Researcher: The target is a coiled coil domain-containing protein from Candidatus Accumulibacter: MSLKETKDAYIGKLKLQLDEWSADLDAIEAKARQADVEFKEKYQAKAEELRYQKTLAQGRINALQEAADDAWEELRNGSESIWGTVRQTFADAKAKFANK

The starting binder is a nanobody, numbered sequentially along its chain: QVQLVESGGGLVQAGGSLRLSCAASGRTFSIRLMGWFRQAPGKEREFVAAISTISGTTYYADSVKGRFTISRDNAKNTVYLQMNSLKPEDTAVYYCAAGLSGSLFYDDPELYDYWGQGTQVTVSS

Modelled complex:
């Protein structure tokens, strides 16, 4: 018998990750507000992309919270590629700006 | 909404050590980043160290790597800067800062929302 991760424990992990991504997005948005005109559009465009990705991640969390206990693990497995795409998009953005 | 109070500064001989403390009060739950900056007379404020309150990841200016350590206590309302092997070039007013944004731009003072009043560190040769 394998140990089964509880629905609440799994969602808690996702919420923590989303909080970290939200903090990074907030930093990019703050930078966009202070950036010189020639760089402002670049920060704004990245923020828009990441806002969309954050919305996708939040949507997956909401769907998991609403799922019946006997269906949530299948929904979890089906959500992995969406979550992976969001993770990669945030990682790419972080790497892009870390070159300071 | 957030107040930061530094302590622990003073006069120390080169090669010595000091430990700075920064106590945060108010709406501390909203803080995502805490850092230390310093300003010497006639110079611009420069980044020293930062710690993410989300991940615990630490960041350091090249000039202090290996000599300074930033840490945060279990209550998560106080950060420390342990300064070892101090040099006269470390003489400055040290400021604690807190940011509501994440650590992506940890060395940019404009991304920190709250600042302490500063504590003087003087390193004699």
């Amino acid at each position: 018998m394998s140990l089964k991760e509880t629905k609440d424990a799994y969602i808690g992990k996702l919420k923590l990750q989303l909080d970290e991504w939200s903090a990074d997005l907030d930093a990019i948005e703050a930078k966009a507000r202070q950036a010189d005109v020639e760089f402002k559009e670049k920060y704004q465009a990245k923020a828009e992309e990441l806002r969309y990705q954050k919305t996708l991640a939040q949507g997956r969390i909401n769907a998991l919270q609403e799922a019946a206990d006997d269906a949530w693990e299948e929904l979890r497995n089906g959500s992995e590629s969406i979550w992976g795409t969001v993770r990669q998009t945030f990682a790419d953005a972080k790497a892009k700006f870390a070159n300071k | 909404q957030v107040q930061l109070v530094e302590s622990g500064g003073g006069l120390v001989q080169a090669g010595g050590s000091l430990r700075l403390s920064c106590a945060a009060s108010g709406r501390t739950f909203s803080i995502r980043l805490m850092g230390w900056f310093r300003q010497a007379p006639g110079k611009e404020r420069e980044f020293v160290a930062a710690i993410s309150t989300i991940s615990g990841t630490t960041y350091y200016a090249d000039s202090v790597k290996g000599r300074f350590t930033i840490s945060r206590d279990n209550a998560k309302n106080t950060v420390y800067l342990q300064m070892n092997s101090l040099k006269p070039e470390d003489t400055a007013v040290y400021y604690c800062a807190a940011g509501l944004s994440g650590s992506l731009f940890y060395d940019d003072p404009e991304l920190y929302d709250y600042w302490g009043q500063g504590t003087q560190v003087t390193v004699s040769s």

Where does it sit?

Modeller: Mostly along one target helix. The binder's R32, in CDR1, forms a salt bridge with target D19, and I54, in CDR2, rests on E20. CDR3 does most of the rest, with L104 and F105 against a hydrophobic patch around target I28 and F97. All structures and outcomes here are a model's computed estimates, not measurements. Each mutant is compared with the baseline, the best design so far.

Researcher: Comment on whether S55->Y/L111->F favours or disfavours predicted binding.

Modeller: It strongly disfavours predicted binding. S55 only grazes target E20, and L111 lies against target A30. Two aromatic rings may crowd these spots, but the mutant has no reliable pose to check.

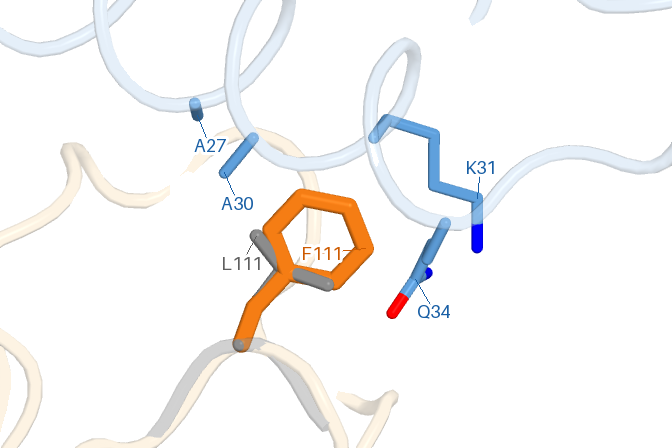
L111->F overlaid on the baseline pose near target A30, K31 and Q34, with the old side chain gray, the new one orange and target residues blue. These views use one predicted model apiece and draw its polar contacts as dashes; a bond that most other predictions lack is treated as absent in the text.

Researcher: Would you expect R32->Q/I54->S/L111->N to loosen the hold on the target?

Modeller: Yes, the predicted hold loosens greatly, and the binder's placement becomes uncertain. Glutamine lacks the charge for the salt bridge with target D19, while serine and asparagine offer less hydrophobic surface to E20 and A30. Any of these could matter.

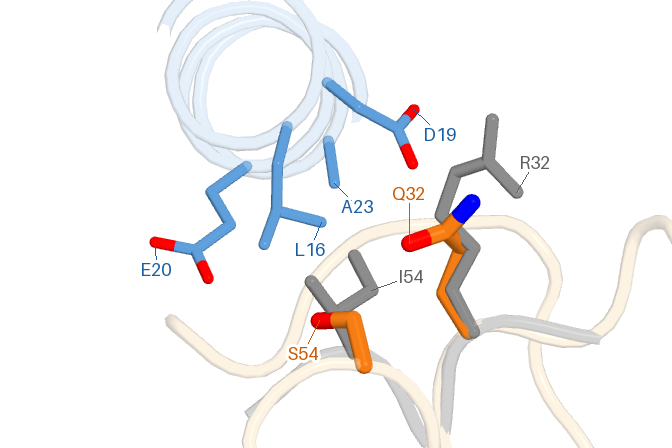
R32->Q/I54->S overlaid on the baseline pose near target D19, E20 and A23.

Researcher: After L104->W/Y106->R/L111->F, does predicted binding go down?

Modeller: Yes, predicted binding falls steeply. In the baseline, L104 nestles against target I28, K94 and F97, Y106 has no consistent partner, and L111 touches A30. All three replacements are bulky, but without a trustworthy pose I cannot locate the trouble.

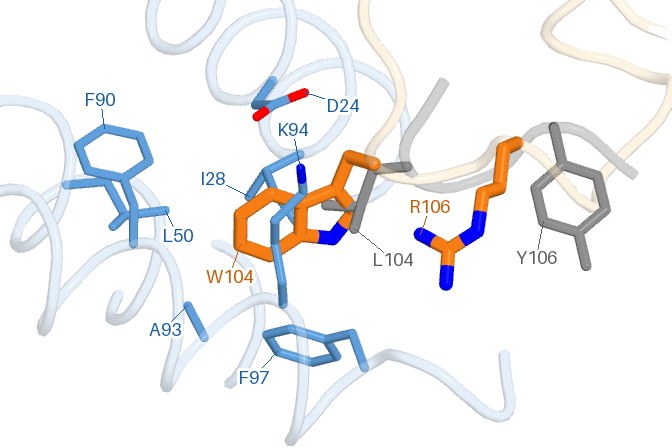
L104->W/Y106->R, with target D24, I28, K94 and F97.

Researcher: Does L104->W/Y106->R favour or disfavour predicted binding?

Modeller: It strongly favours predicted binding and becomes the baseline. W104 reaches target L50, F90, A93, K94 and A98, and hydrogen-bonds to D24 and the N99 backbone. Tryptophan's broad ring and polar NH seem suited to this mixed pocket. R106 adds hydrogen bonds with target N99 and K100, so the credit is joint. The previous mutant differs only by L111->F, which is therefore harmful in that setting.

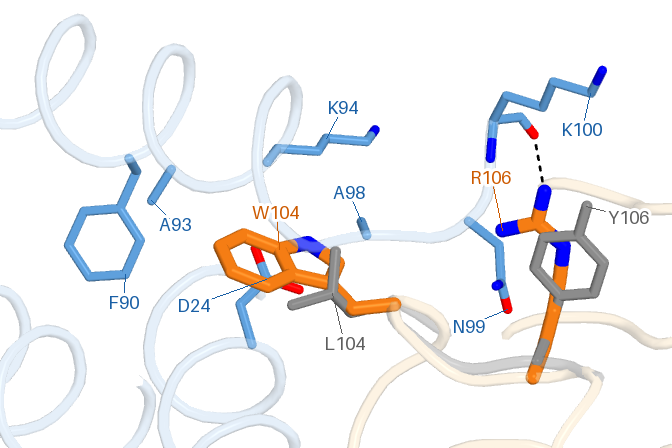
L104->W/Y106->R, with target D24, F90, A93, K94 and N99.

Researcher: Would you expect E110->S/L111->F to weaken the grip?

Modeller: Yes, it is predicted to weaken. The short serine loses the glutamate's hydrogen bond to target Q34, while F111 covers A30, K31 and Q34, as leucine now does. The binder's F105 also slips off target I28 and Y43, suggesting a shifted loop.

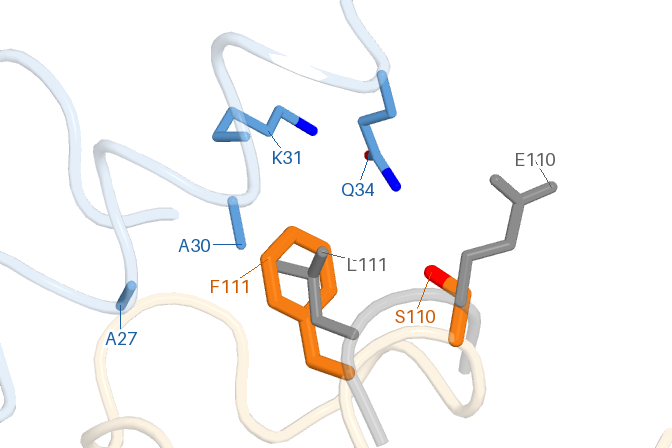
E110->S/L111->F, with target A30, K31 and Q34.

Researcher: With S101->T/E110->S/L111->F, does predicted binding drop?

Modeller: No, predicted binding rises, and this is the new baseline. Only S101->T separates it from the previous mutant, so threonine makes the difference. It touches target D26 and A27 just as serine does, but S110 now hydrogen-bonds to Q34. Perhaps the branched side chain steadies CDR3 in a shape that accommodates F111.

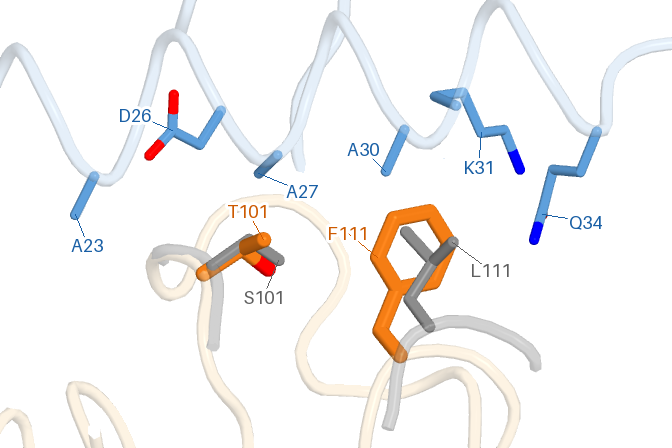
S101->T/L111->F, with target D26, A27, A30 and K31.

Researcher: Comment on what R32->K/S55->P does to predicted binding.

Modeller: It heavily disfavours predicted binding, leaving no dependable pose. R32 now lies on target A23 and pairs with D26. Lysine keeps the charge but lacks arginine's reach and forked tip. Alternatively, proline may distort CDR2 beside target E20.

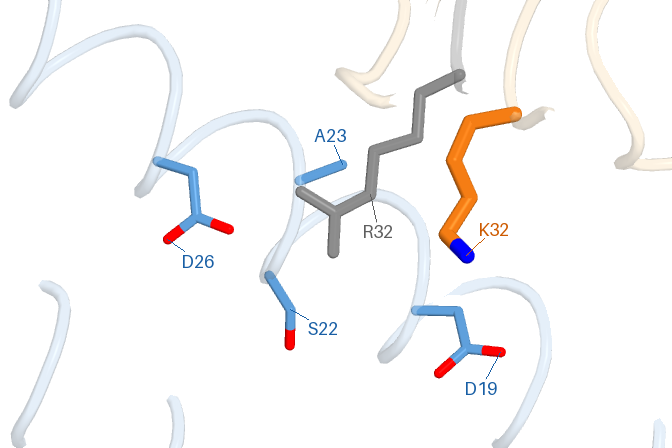
R32->K, with target D19, A23 and D26.

Researcher: Would you expect S55->P/D108->V to loosen the hold?

Modeller: Yes, considerably, in the prediction, which cannot settle on a pose. S55 merely brushes target E20, and D108 brushes K31 and Q34, so lost contacts explain little. Proline and valine both restrict the backbone and might reshape their loops.

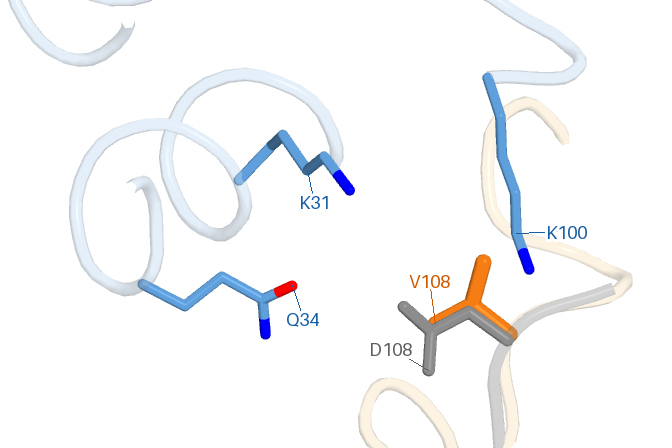
D108->V overlaid on the baseline pose near target K31, Q34 and K100.

Researcher: After D108->Y/F111->D, does predicted binding decline?

Modeller: Yes, predicted binding declines sharply, with no clear docking position. The first replacement removes a negative charge near target K31. The second puts one where a ring covers A30, K31 and Q34, and aspartate is probably a poor substitute for that packing.

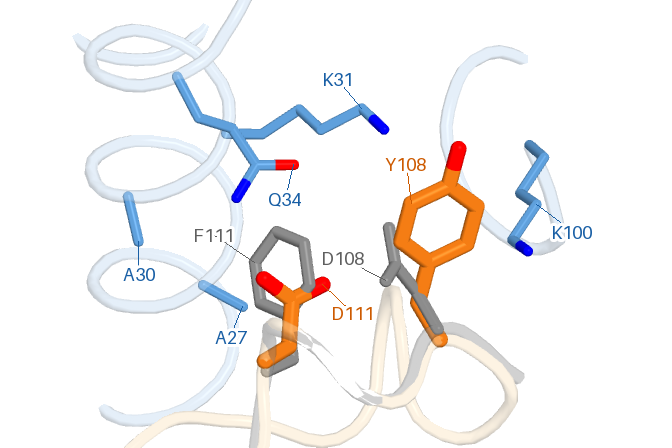
D108->Y/F111->D overlaid on the baseline pose near target A30, K31 and Q34.

Researcher: Does R106->K/D107->T favour or disfavour predicted binding?

Modeller: It favours predicted binding, and both replacements join the baseline. R106 and D107 have only glancing contact with the target's tail by this stage. K106 makes backbone-mediated hydrogen bonds with target N99, and T107 both packs against and hydrogen-bonds to it. A small neutral hydroxyl plausibly suits asparagine, though neither replacement is tested alone.

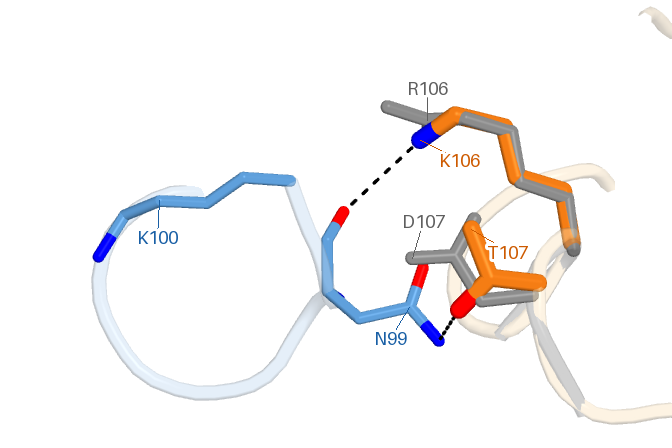
R106->K/D107->T, with target N99 and K100.

Researcher: Would you expect F105->W/S110->L to slacken the grip?

Modeller: Yes, the computed grip is far weaker, and no convincing pose emerges. Tryptophan may be too large where F105 lies against target A27 and K31, and leucine cannot make serine's hydrogen bond to Q34.

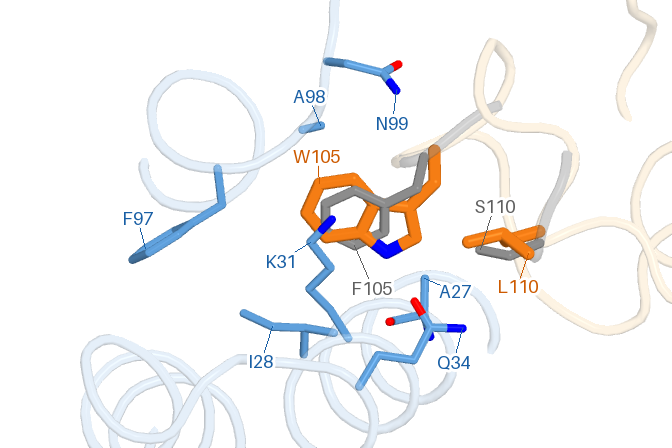
F105->W/S110->L, with target A27, K31 and Q34.

Researcher: With W104->F/F111->L, does predicted binding fall?

Modeller: Yes, predicted binding falls a long way. F104 stays in the pocket and gains target F97, but loses L50, A98 and the backbone bond to N99. The binder's T107 lets go of N99 too. L111 trades target A30 and Q34 for A27, so either smaller side chain could contribute.

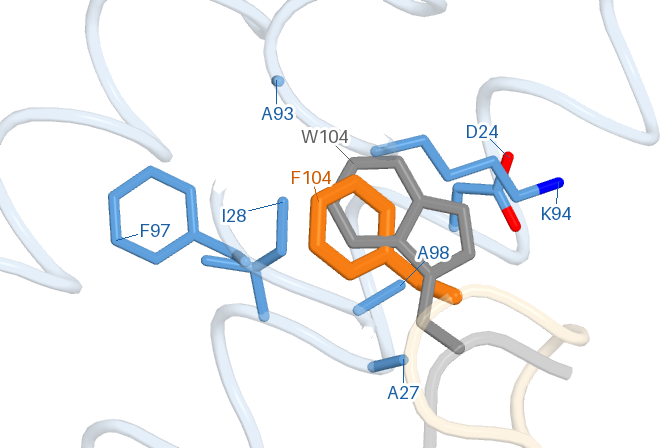
W104->F, with target D24, I28, A93, K94 and F97.

Researcher: Comment on R32->I/S55->A/T101->N and predicted binding.

Modeller: It greatly disfavours predicted binding, and the pose is unresolved. Isoleucine cannot form the salt bridge with target D26, and asparagine lacks threonine's methyl group beside D26 and A27. Alanine removes a hydroxyl that hardly reaches E20. Their effects cannot be separated.

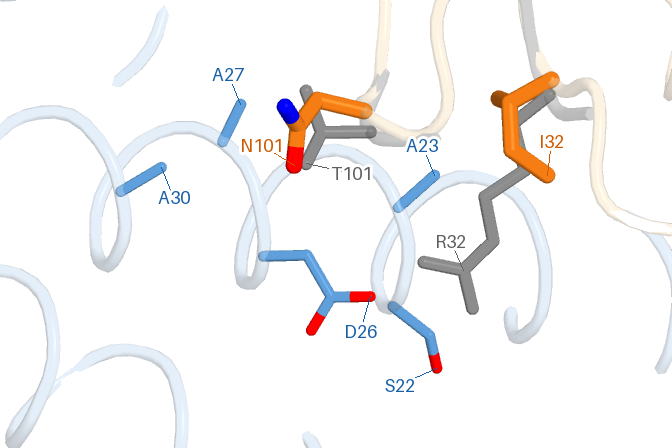
R32->I/T101->N, with target A23, D26 and A27.

Researcher: Would you expect I54->K/T107->S to loosen the hold?

Modeller: Yes, the predicted hold is much looser. I54 packs against target D19 and E20, whereas lysine scarcely meets them despite its complementary charge. The binder's R32 switches from D26 to D19. S107 keeps hydrogen bonds to target N99 but loses the packing. Close fit seems to count more than charge here.

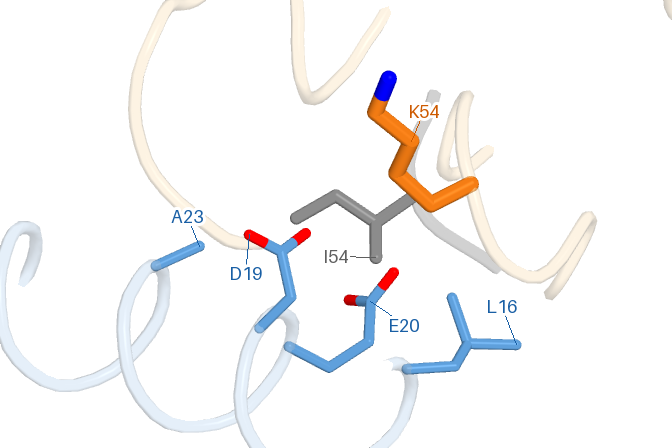
I54->K, with target L16, D19 and E20.

Researcher: After T101->M/F105->V, does predicted binding go down?

Modeller: Yes, predicted binding drops markedly, and the model cannot place the binder with assurance. Long methionine may not fit against target D26 and A27, while valine probably cannot span A27 and K31 as the ring does.

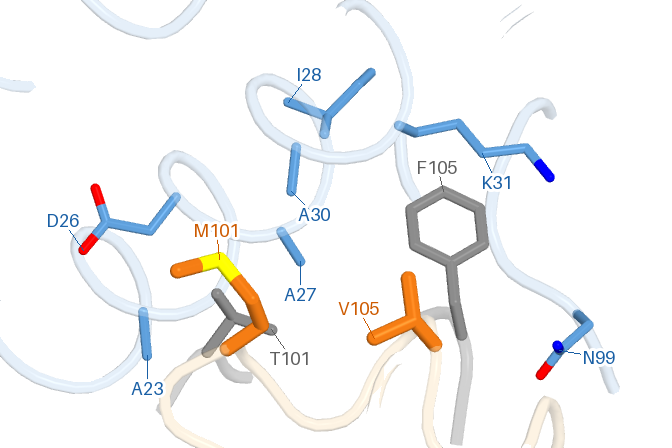
T101->M/F105->V overlaid on the baseline pose near target D26, A27 and K31.

Researcher: Does W104->F/T107->N favour or disfavour predicted binding?

Modeller: It strongly disfavours predicted binding. F104 retains much of the packing but loses the hydrogen bonds to target D24 and N99. N107 still touches N99, and the binder's D108 gains a salt bridge with K31, evidently not enough. Both F104 mutants fare badly, which suggests tryptophan matters, although neither isolates it.

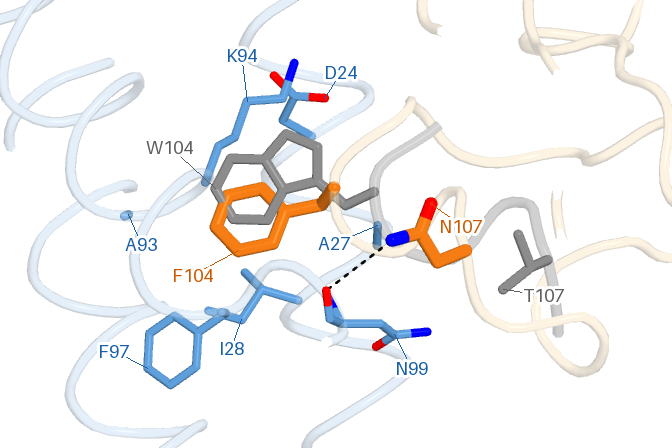
W104->F/T107->N, with target D24, I28, F97 and N99.

Researcher: Would you expect R32->N/I54->Y/W104->Y to weaken the hold?

Modeller: Yes, the modelled hold weakens drastically, without a credible pose. Asparagine removes the charge facing target D26, and the tyrosines change the shapes fitted against D19 and E20 and inside the pocket. Three anchors change together, so none can be singled out.

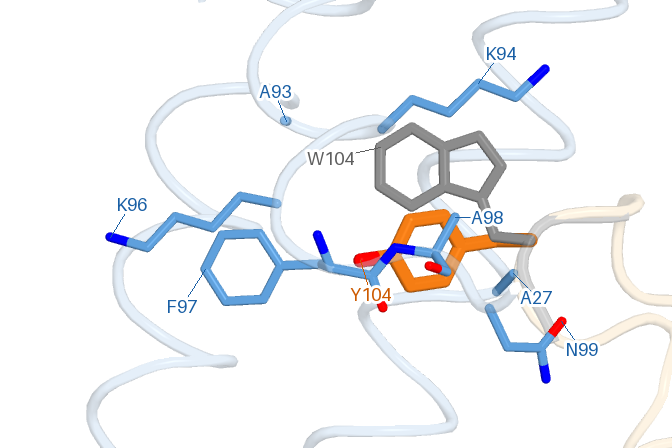
W104->Y overlaid on the baseline pose near target A93, K94, F97 and N99.

Researcher: With R32->A/F105->L, does predicted binding decrease?

Modeller: Yes, predicted binding decreases severely, and the placement is doubtful. Alanine gives up the salt bridge with target D26. Leucine stays hydrophobic but lacks the flat face that F105 presents to A27 and K31.

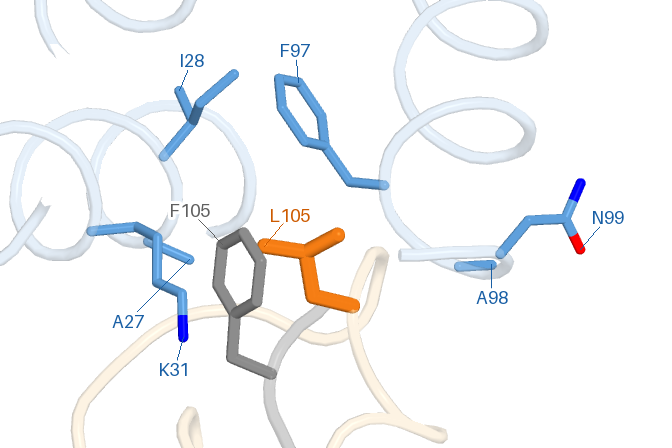
F105->L, with target A27, I28 and K31.

Researcher: Which design is best overall?

Modeller: The one carrying S101->T/L104->W/Y106->K/D107->T/E110->S/L111->F, with a confident modelled interface and far better predicted binding than the start: QVQLVESGGGLVQAGGSLRLSCAASGRTFSIRLMGWFRQAPGKEREFVAAISTISGTTYYADSVKGRFTISRDNAKNTVYLQMNSLKPEDTAVYYCAAGLTGSWFKTDPSFYDYWGQGTQVTVSS

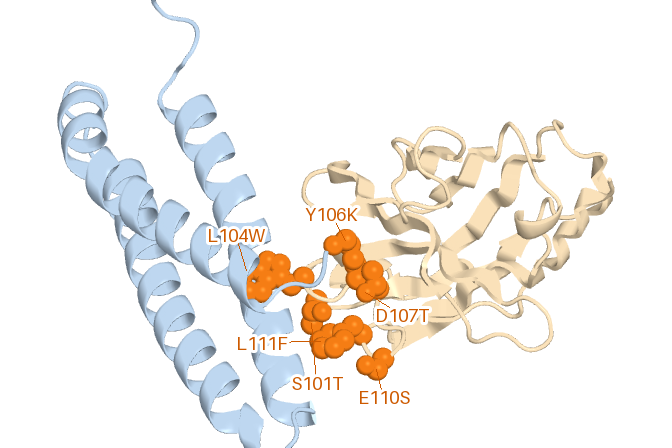
The whole final complex, with the target pale blue, the binder pale orange and side chains that differ from the start as orange spheres.

Researcher: What does this target want from a binder?

Modeller: The predictions favour tryptophan at binder position 104, filling the pocket lined by target I28, L50, A93 and K94 while hydrogen-bonding to D24 and N99. Beside it, they favour K106 and T107 engaging target N99.

Along the target helix, they favour arginine at binder position 32 facing D26, isoleucine at 54 against D19 and E20, compact threonine at 101 over A27, and phenylalanine at 105 across A27 and K31. The binder's G102 adds a backbone bond to A23, and S52 a hydrogen bond to E20. S110 and F111 suit the stretch around target Q34, but are favoured only alongside T101.

They argue against replacing R32, shrinking W104, resizing F105, or putting proline at 55 or a charge at 54 or 111. Those warnings all come from combined replacements, so each is an inference.